# A nanobody against a DinB-like domain-containing protein

The target was a DinB-like domain-containing protein from the FCB group.

Target sequence: MDDPRLREILNLLDPSAGKRLWYGGSTVIGCLRGVTPEQAAWRPAPKRHSIWELTLHLAYWKYAVRRHLEALPQGTFPRSPANWPAVPRPADARLWKADRALLRAEHFGLVKAVRAFDPLRLDEGVLGSGNYLFVDLLFGAVSHDLYHVGQIQVLKRLQQTRRGRAK

Starting nanobody, numbered sequentially along the chain: QVQLAETGGGLVQPGGARTLSCAASESIYSFIMLGWYRQAPGKPRELVAEIEIDGTTEYGDSLKGRFTISRDNAANTVNLQMNNLAPEDTALYYCNAFRYLNHEAYDYWGQGTQVTVSS

Modelled complex:
């Protein structure tokens, strides 16, 4: 069944290969290209999140949304704590590769769940999420990606300026 | 304890082919990464091929196109197809499985299977 709300949600979550987003922005996966483990671990200030922390935060919420769509229990995400999982210290290339793999797995798992979702249920309430409808949850997931991709891009630029690469 | 068992090694003539197989004692989907490494005498262990849980693959330099990593769900194995083998491919080939859960990271290794390419 074709529903324009699901179609547009999927266009934003999983744009086709070679298809440009209307606004020209990076995808959640694409924004991490070329980020080293040291760049990922860097915090701009003591209480500000790093790219690595944002990566795990994104993976966690993709997991959480997917579990709601599948009507499955929460609480089995493989990193802890919930919401803002801890990152390895010190930075490690193999662990960074593994956490990027986790984000990709959860991202494409969410895309698959959205493709399978019954559009007649979009206006139904989501059990255990207060007053949100499934349509709210899905547009929220899209917005969440864009919000944090913006943060990641700023953090990448701050490290280039801080290290003096482009001067 | 995770157990990894490699099969498929042996003596191969130049230009030949081999498929290595690694059977795991747990579901292969319980590991974030699975792979094959090799070590020739007097040389460091090097990556041959790796497959991530989402299906993304990576290959050692110059091996892509000749070597192909895959998973077999029915057999619960990770397999390495090696084509056009040459004497420089002679090595002990190790299966690797990487688990990363709740800040704990473990590499599990098989005992290795020897591939010898003779002239």
């Amino acid at each position: 069944m074709d529903d324009p709300r699901l179609r547009e949600i999927l266009n934003l979550l999983d744009p086709s290969a070679g298809k440009r987003l209307w606004y020209g922005g990076s995808t959640v996966i694409g924004c991490l290209r070329g980020v080293t483990p040291e760049q990922a671990a860097w915090r701009p200030a003591p209480k500000r999140h790093s790219i690595w922390e944002l990566t795990l935060h994104l993976a966690y919420w993709k997991y959480a949304v997917r579990r709601h769509l599948e009507a499955l229990p929460q609480g089995t995400f493989p990193r802890s704590p919930a919401n803002w999982p801890a990152v390895p210290r010190p930075a490690d290339a193999r662990l960074w590769k593994a956490d990027r793999a986790l984000l990709r797995a959860e991202h494409f798992g969410l895309v698959k769940a959205v493709r399978a979702f019954d559009p007649l249920r979009l206006d139904e309430g989501v059990l255990g999420s207060g007053n949100y409808l499934f349509v709210d949850l899905l547009f929220g997931a899209v917005s969440h990606d864009l919000y944090h991709v913006g943060q990641i891009q700023v953090l990448k630029r701050l490290q280039q300026t801080r290290r003096g690469r482009a001067k | 304890q995770v157990q990894l068992a490699e099969t498929g090694g042996g003596l191969v003539q130049p230009g030949g082919a081999r498929t290595l197989s690694c059977a795991a004692s747990e579901s292969i989907y319980s590991f974030i990464m699975l792979g094959w490494y090799r070590q020739a005498p007097g040389k460091p262990r090097e990556l041959v091929a790796e497959i991530e849980i989402d299906g993304t693959t990576e290959y050692g330099d110059s091996l892509k196109g000749r070597f192909t990593i895959s998973r077999d769900n029915a057999a619960n194995t990770v397999n390495l197809q090696m084509n056009n083998l040459a004497p420089e491919d002679t090595a002990l080939y190790y299966c690797n499985a990487f688990r990363y859960l709740n800040h704990e990271a473990y590499d599990y290794w098989g005992q290795g299977t020897q591939v010898t390419v003779s002239s």

All structures and changes in binding described here were computed, and none was checked by measurement.

## Around target R94 and K97

E50G+E58D was flagged in the prediction as probably looser than the starting design. In the binder's CDR2, E50 had formed salt bridges with target R94 and K97, and E58 had also paired with K97. Glycine removed a carboxylate, and aspartate shortened the reach of the other. The variant could not be placed reliably, so weaker charge pairing was only an inference.

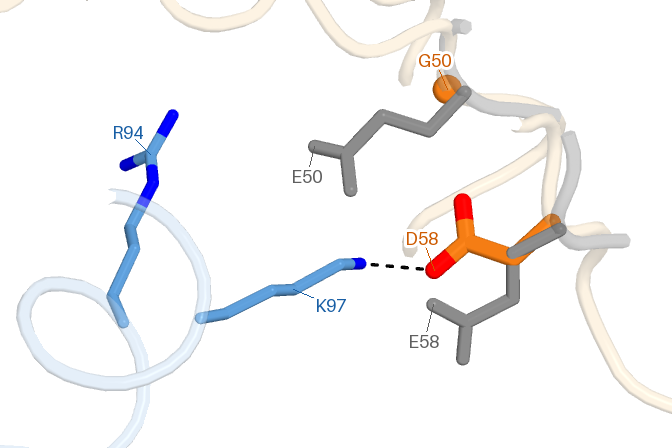
E50G+E58D near target R94 and K97, with old side chains in gray, new ones in orange and target residues in blue. Here and below, any dashes link polar atoms that lie close in one sampled model; the text follows the consensus of the predictions, so the two can differ.

The model suggested that I53L+N96Y left affinity far lower than that of the starting design. Binder I53 in CDR2 had only grazed target A101 and A105, whereas N96 in CDR3 had hydrogen-bonded to target R94. No dependable pose emerged. A bulky tyrosine may have crowded the arginine, although this design did not separate the substitutions.

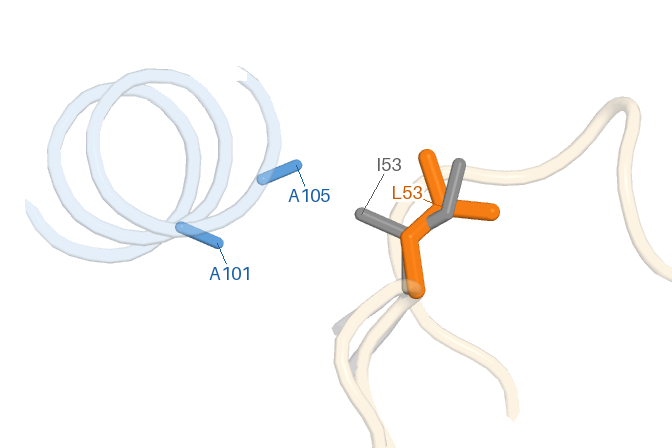
I53L near target A101 and A105, with the variant laid onto the earlier pose.

## The CDR3 aromatics

The Y100K+A105T variant's affinity was estimated to be lower than that of the starting design. Binder Y100 had rested against target R79, L95, A98 and D99, hydrogen-bonding to D99 and, through its backbone, to R79. The binder's A105 had scarcely reached target L95. The new pose was uncertain, but lysine plausibly fitted poorly because it lacked the ring and brought positive charge near target R79.

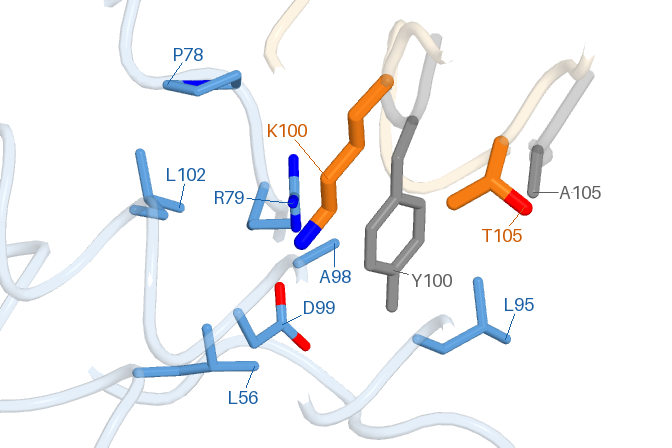
Y100K+A105T overlaid on the earlier pose, near target P78, R79, L95, A98 and D99.

Variant F98L+Y100I behaved in the model as a weaker binder than the starting design. Binder F98 had lain against target R94 and L95, next to the surface covered by the binder's Y100. Both replacements were hydrophobic, but neither offered a flat ring or a hydroxyl. Hydrophobicity alone therefore seemed insufficient, though there was no trustworthy pose to show what was lost.

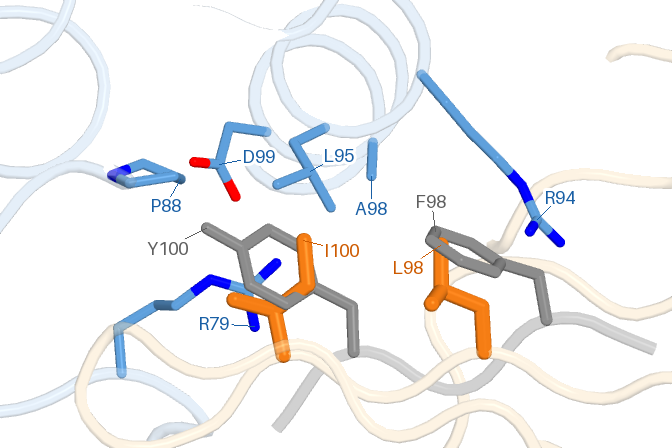
F98L+Y100I among target R79, R94, L95, A98 and D99.

## CDR2 along the target helix

I53E+D54N was flagged by the calculation as probably far looser than the starting design, still the best design so far. Binder D54 had contacted target R104 and A105 and formed a salt bridge with R104. Asparagine removed that charge, while glutamate at 53 introduced one near target A101 and A105. The binding geometry was unresolved; a carboxylate facing alanines, which cannot compensate its charge, was one possible cost.

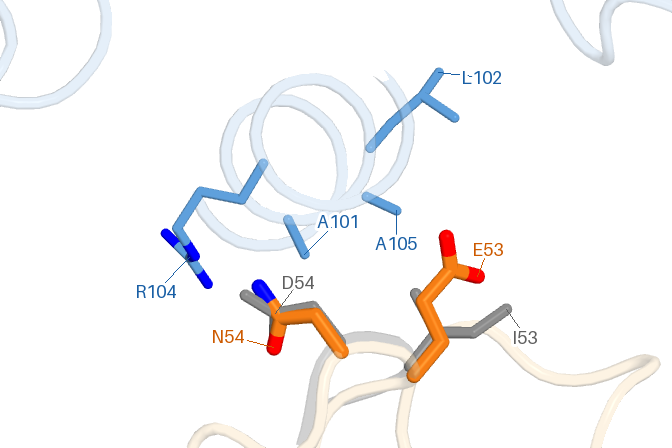
I53E+D54N superimposed on the earlier pose, beside target A101, L102, R104 and A105.

The model suggested that D54S left affinity far higher than before. Serine stayed against target R104 and A105 but gave up the salt bridge. Elsewhere, binder M33 gained contact with target A98, and binder T56 with target R104. The binder also lost the packing of I32 against target A98 and of Y100 against target D99, along with the E52 salt bridge to target K97.

This exchange did not clearly explain so large a gain. Perhaps a small neutral residue was easier to accommodate against the helix, with binder E52 already pairing with target R104. D54S was carried forward.

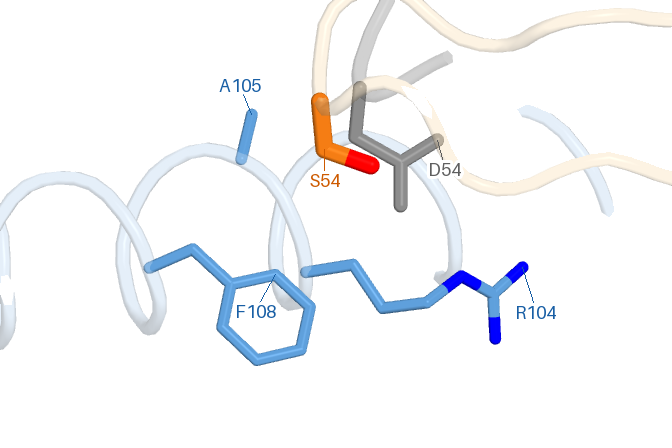
D54S beside target R104, A105 and F108.

The E50P+F98L variant's affinity was estimated to be far lower than that of the best design so far. Binder E50 had paired with target K97, whereas proline made no lasting contact. Binder F98 had covered target R94, L95 and A98, whereas leucine reached only L95. The pose shifted: binder M33 left target K97 and A98, and binder S54 left target R104, although Y100 gained a hydrogen bond to target D99. Lost charge, reduced packing and proline's strain on a β-strand could each have contributed.

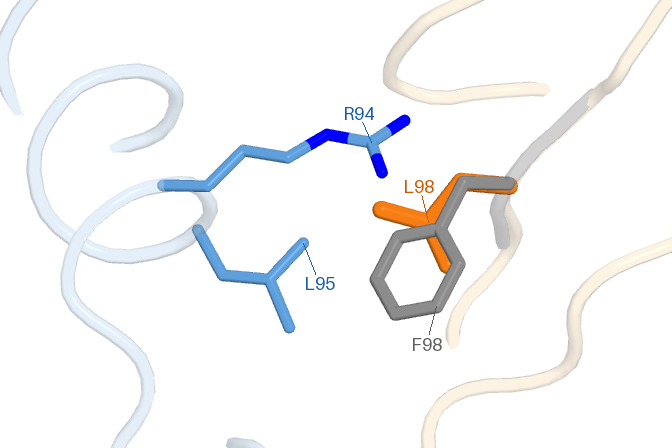
F98L near target R94 and L95, with the old binder laid onto the new pose.

Variant I53L+E58D behaved in the predictions as an improved binder relative to the D54S design. Binder I53 had only brushed target A105, but leucine, which branches farther from the backbone, settled against it. Binder D58 preserved the salt bridge to target K97, while binder H103 lost a hydrogen bond to target S80. Better nonpolar packing was a plausible explanation, but neither substitution was tested alone.

Both were carried forward with D54S. Each had appeared earlier in an unfavorable pair, which cast suspicion on their former partners, E50G and N96Y, although the background had since changed.

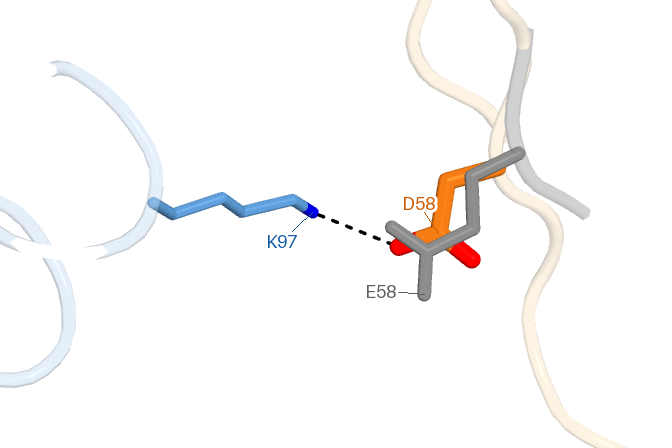
E58D beside target K97.

## The helix face from target R94 to A105

F98Y was flagged as probably indistinguishable in computed affinity from the best design so far. Tyrosine at this CDR3 position kept contact with target R94 and A98 but not L95. Binder Y100 gained hydrogen bonds to the backbone of target A98 and D99, and contact with target L102. Either ring appeared acceptable, and the added hydrogen bonds brought no net benefit. F98 was retained.

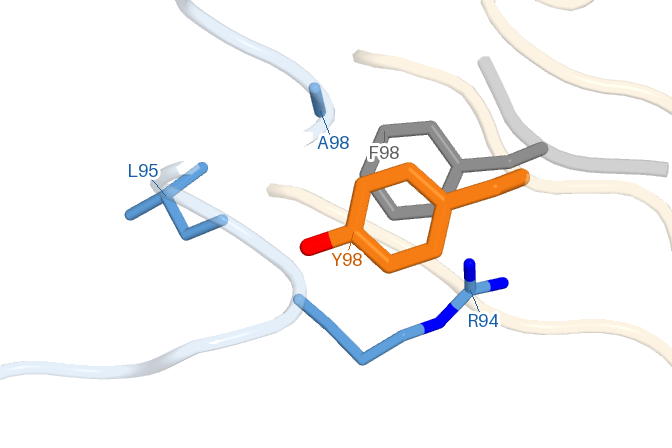
F98Y against target R94, L95 and A98.

The model suggested that E52I+S54R left affinity far lower than before. In CDR2, E52 had touched target A101 and formed a salt bridge with target R104, against which binder S54 also sat. The design removed an acid and added a long, positive side chain beside that arginine. Repulsion and crowding were reasonable guesses, with no reliable pose to check them against.

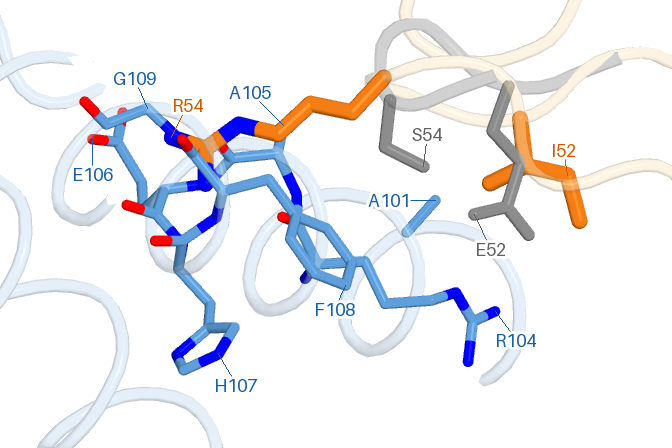
E52I+S54R laid onto the earlier pose, near target A101, R104, A105 and F108.

The E50K variant's affinity was estimated to be far below that of the best design so far, in which binder E50 bridged target R94 and K97. Lysine reversed the charge facing these basic residues, and the model found no convincing placement. This lone substitution gave the clearest support for an acid at position 50, consistent with the designs containing glycine or proline there.

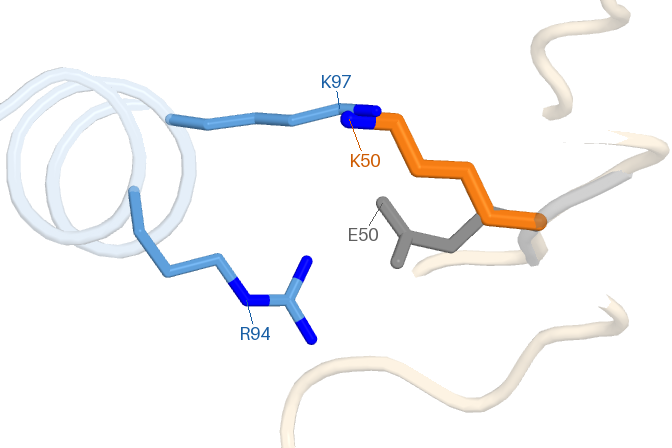
E50K overlaid on the earlier pose, beside target R94 and K97.

Variant T56I was predicted to behave as a binder equivalent to the best design so far. Threonine and isoleucine at this CDR2 position both lay against target R104. Both are β-branched, and the result implied that the threonine hydroxyl was dispensable. The substitution was not kept.

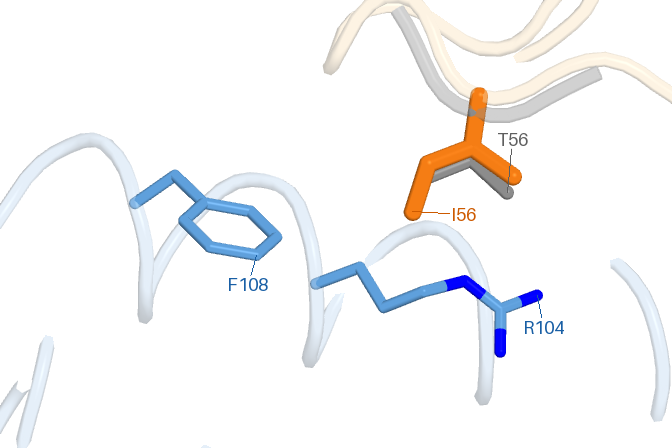
T56I near target R104 and F108.

F98Q+Y100D was flagged in the prediction as probably far looser than the best design so far. Binder F98 had packed against target R94, L95 and A98, while Y100 had spanned target P78, R79 and A98 and hydrogen-bonded to D99. The variant's pose remained undetermined. Smaller polar side chains presumably could not replace the rings, and the new aspartate may have repelled target D99.

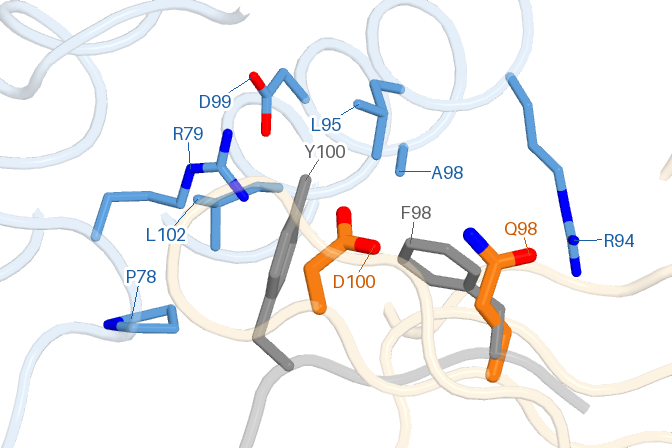
F98Q+Y100D among target P78, R79, R94, L95, A98 and D99.

## The flanks at target R104 and P78

The model suggested that E52F+T56D left affinity far lower than before. Binder F52 lay against target K97 and A101 but could not reproduce the glutamate's salt bridge to target R104. Binder D56 formed its own bridge to that arginine, while binder L53 lost contact with target A105. Relocating the acid evidently did not compensate. As with E52I+S54R, the result was compatible with a need for E52 without isolating it.

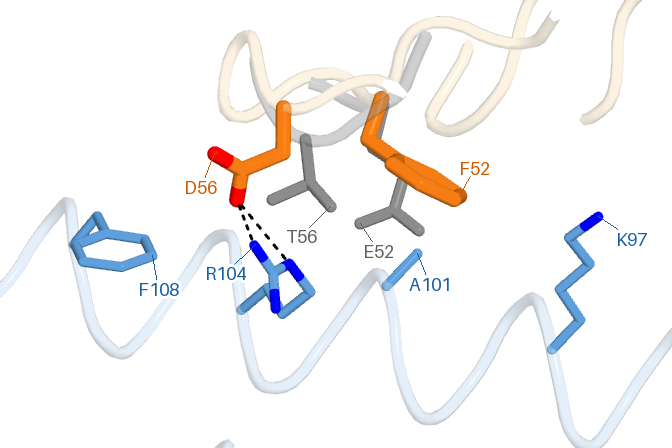
E52F+T56D beside target K97, A101, R104 and F108.

The Y100Q variant's affinity was estimated to be lower than that of the best design so far. Glutamine in CDR3 retained contact with target R79 but lost target P78 and A98 and the hydrogen bond to D99. Binder M33 also parted from target A101, and binder F98 from target L95. Tyrosine seemed to link the target's loop and helix in a way that a flexible polar chain could not, in keeping with the earlier replacements at this position.

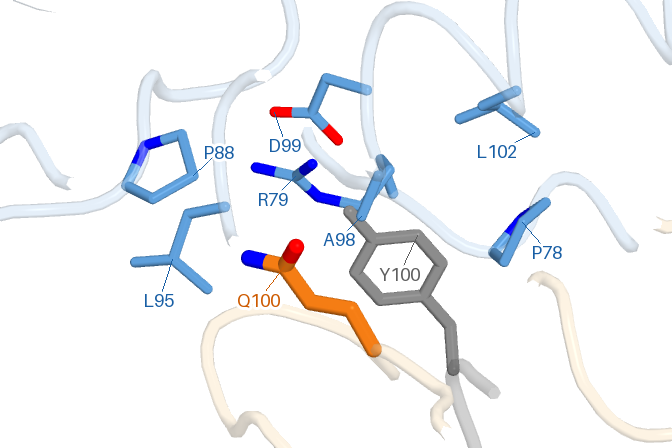
Y100Q near target P78, R79, L95, A98 and D99.

Variant T56Y behaved computationally as a binder on a par with the best design so far. Tyrosine leaned on target R104, as threonine and isoleucine had, and found no new partner. Binder position 56 apparently had room for a ring but gained nothing from it, and T56 stayed.

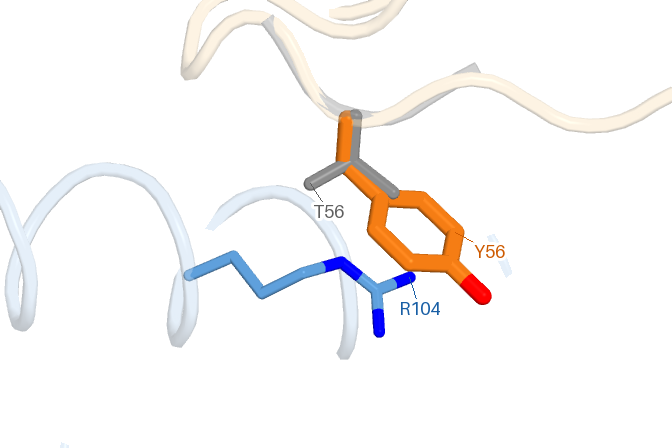
T56Y beside target R104.

L53W+S54D was flagged by the model as probably far looser than the best design so far. Binder L53 had fitted against target A105, and S54 against target R104; the variant had no well-defined pose. Restoring aspartate undid the favorable D54S substitution, and tryptophan may have been too large for the space beside the helix. Their shares of the loss could not be separated.

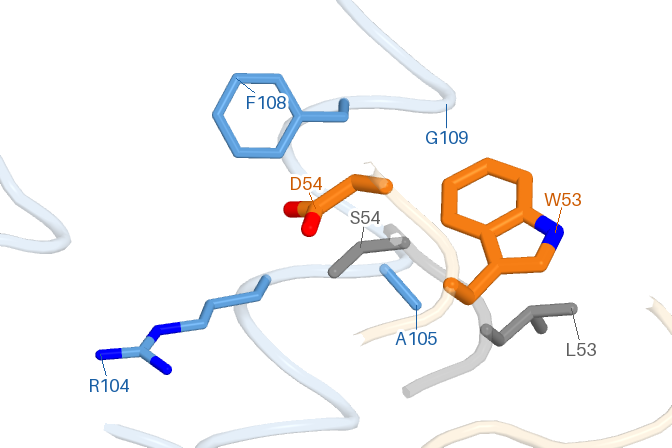
L53W+S54D near target R104, A105, F108 and G109.

## The whole interface

The best design overall carried I53L+D54S+E58D. It was predicted to bind far better than the starting nanobody, and its interface was modelled with confidence.

Final sequence: QVQLAETGGGLVQPGGARTLSCAASESIYSFIMLGWYRQAPGKPRELVAEIELSGTTDYGDSLKGRFTISRDNAANTVNLQMNNLAPEDTALYYCNAFRYLNHEAYDYWGQGTQVTVSS

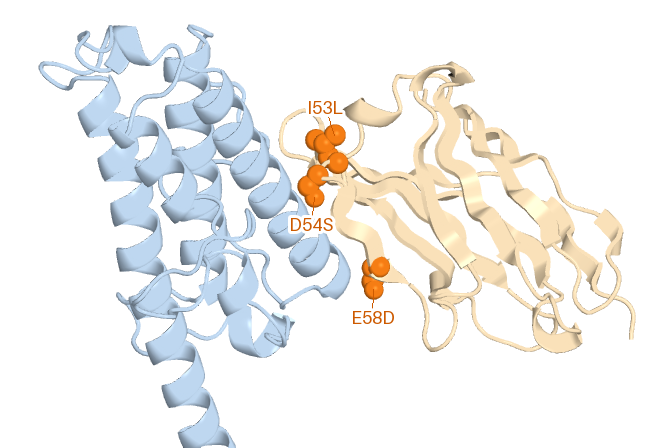
The final complex, with the target in pale blue, the binder in pale orange and the I53L, D54S and E58D side chains as orange spheres.

The predictions favored a binder that met the target's basic helix face with well-placed acids: E50 for target R94 and K97, E52 for target R104, and D58 for target K97. Binder Y37, N96 and D107 added polar contacts to target R94, while I32 and M33 covered the helix around target A101. Of these supporting residues, only N96 was varied.

In CDR3, the predictions favored rings: phenylalanine or tyrosine at binder position 98, and tyrosine at 100 to reach from target P78 and R79 to A98 and D99. In CDR2 they favored a small, neutral serine at 54, the only gain isolated to one substitution, and leucine at 53 in combination with D58. Position 56 accepted threonine, isoleucine or tyrosine.

The predictions argued most directly against a positive charge at binder position 50, aspartate at 54 and loss of the ring at 100. Paired substitutions also cautioned against hydrophobic replacements for E52, nonaromatic residues at 98, charge or great bulk at 53, arginine at 54 and tyrosine at 96. A salt bridge was no guarantee of better predicted binding: beside target R104, the favored arrangement was an acid at binder position 52 with neutral neighbors at 54 and 56.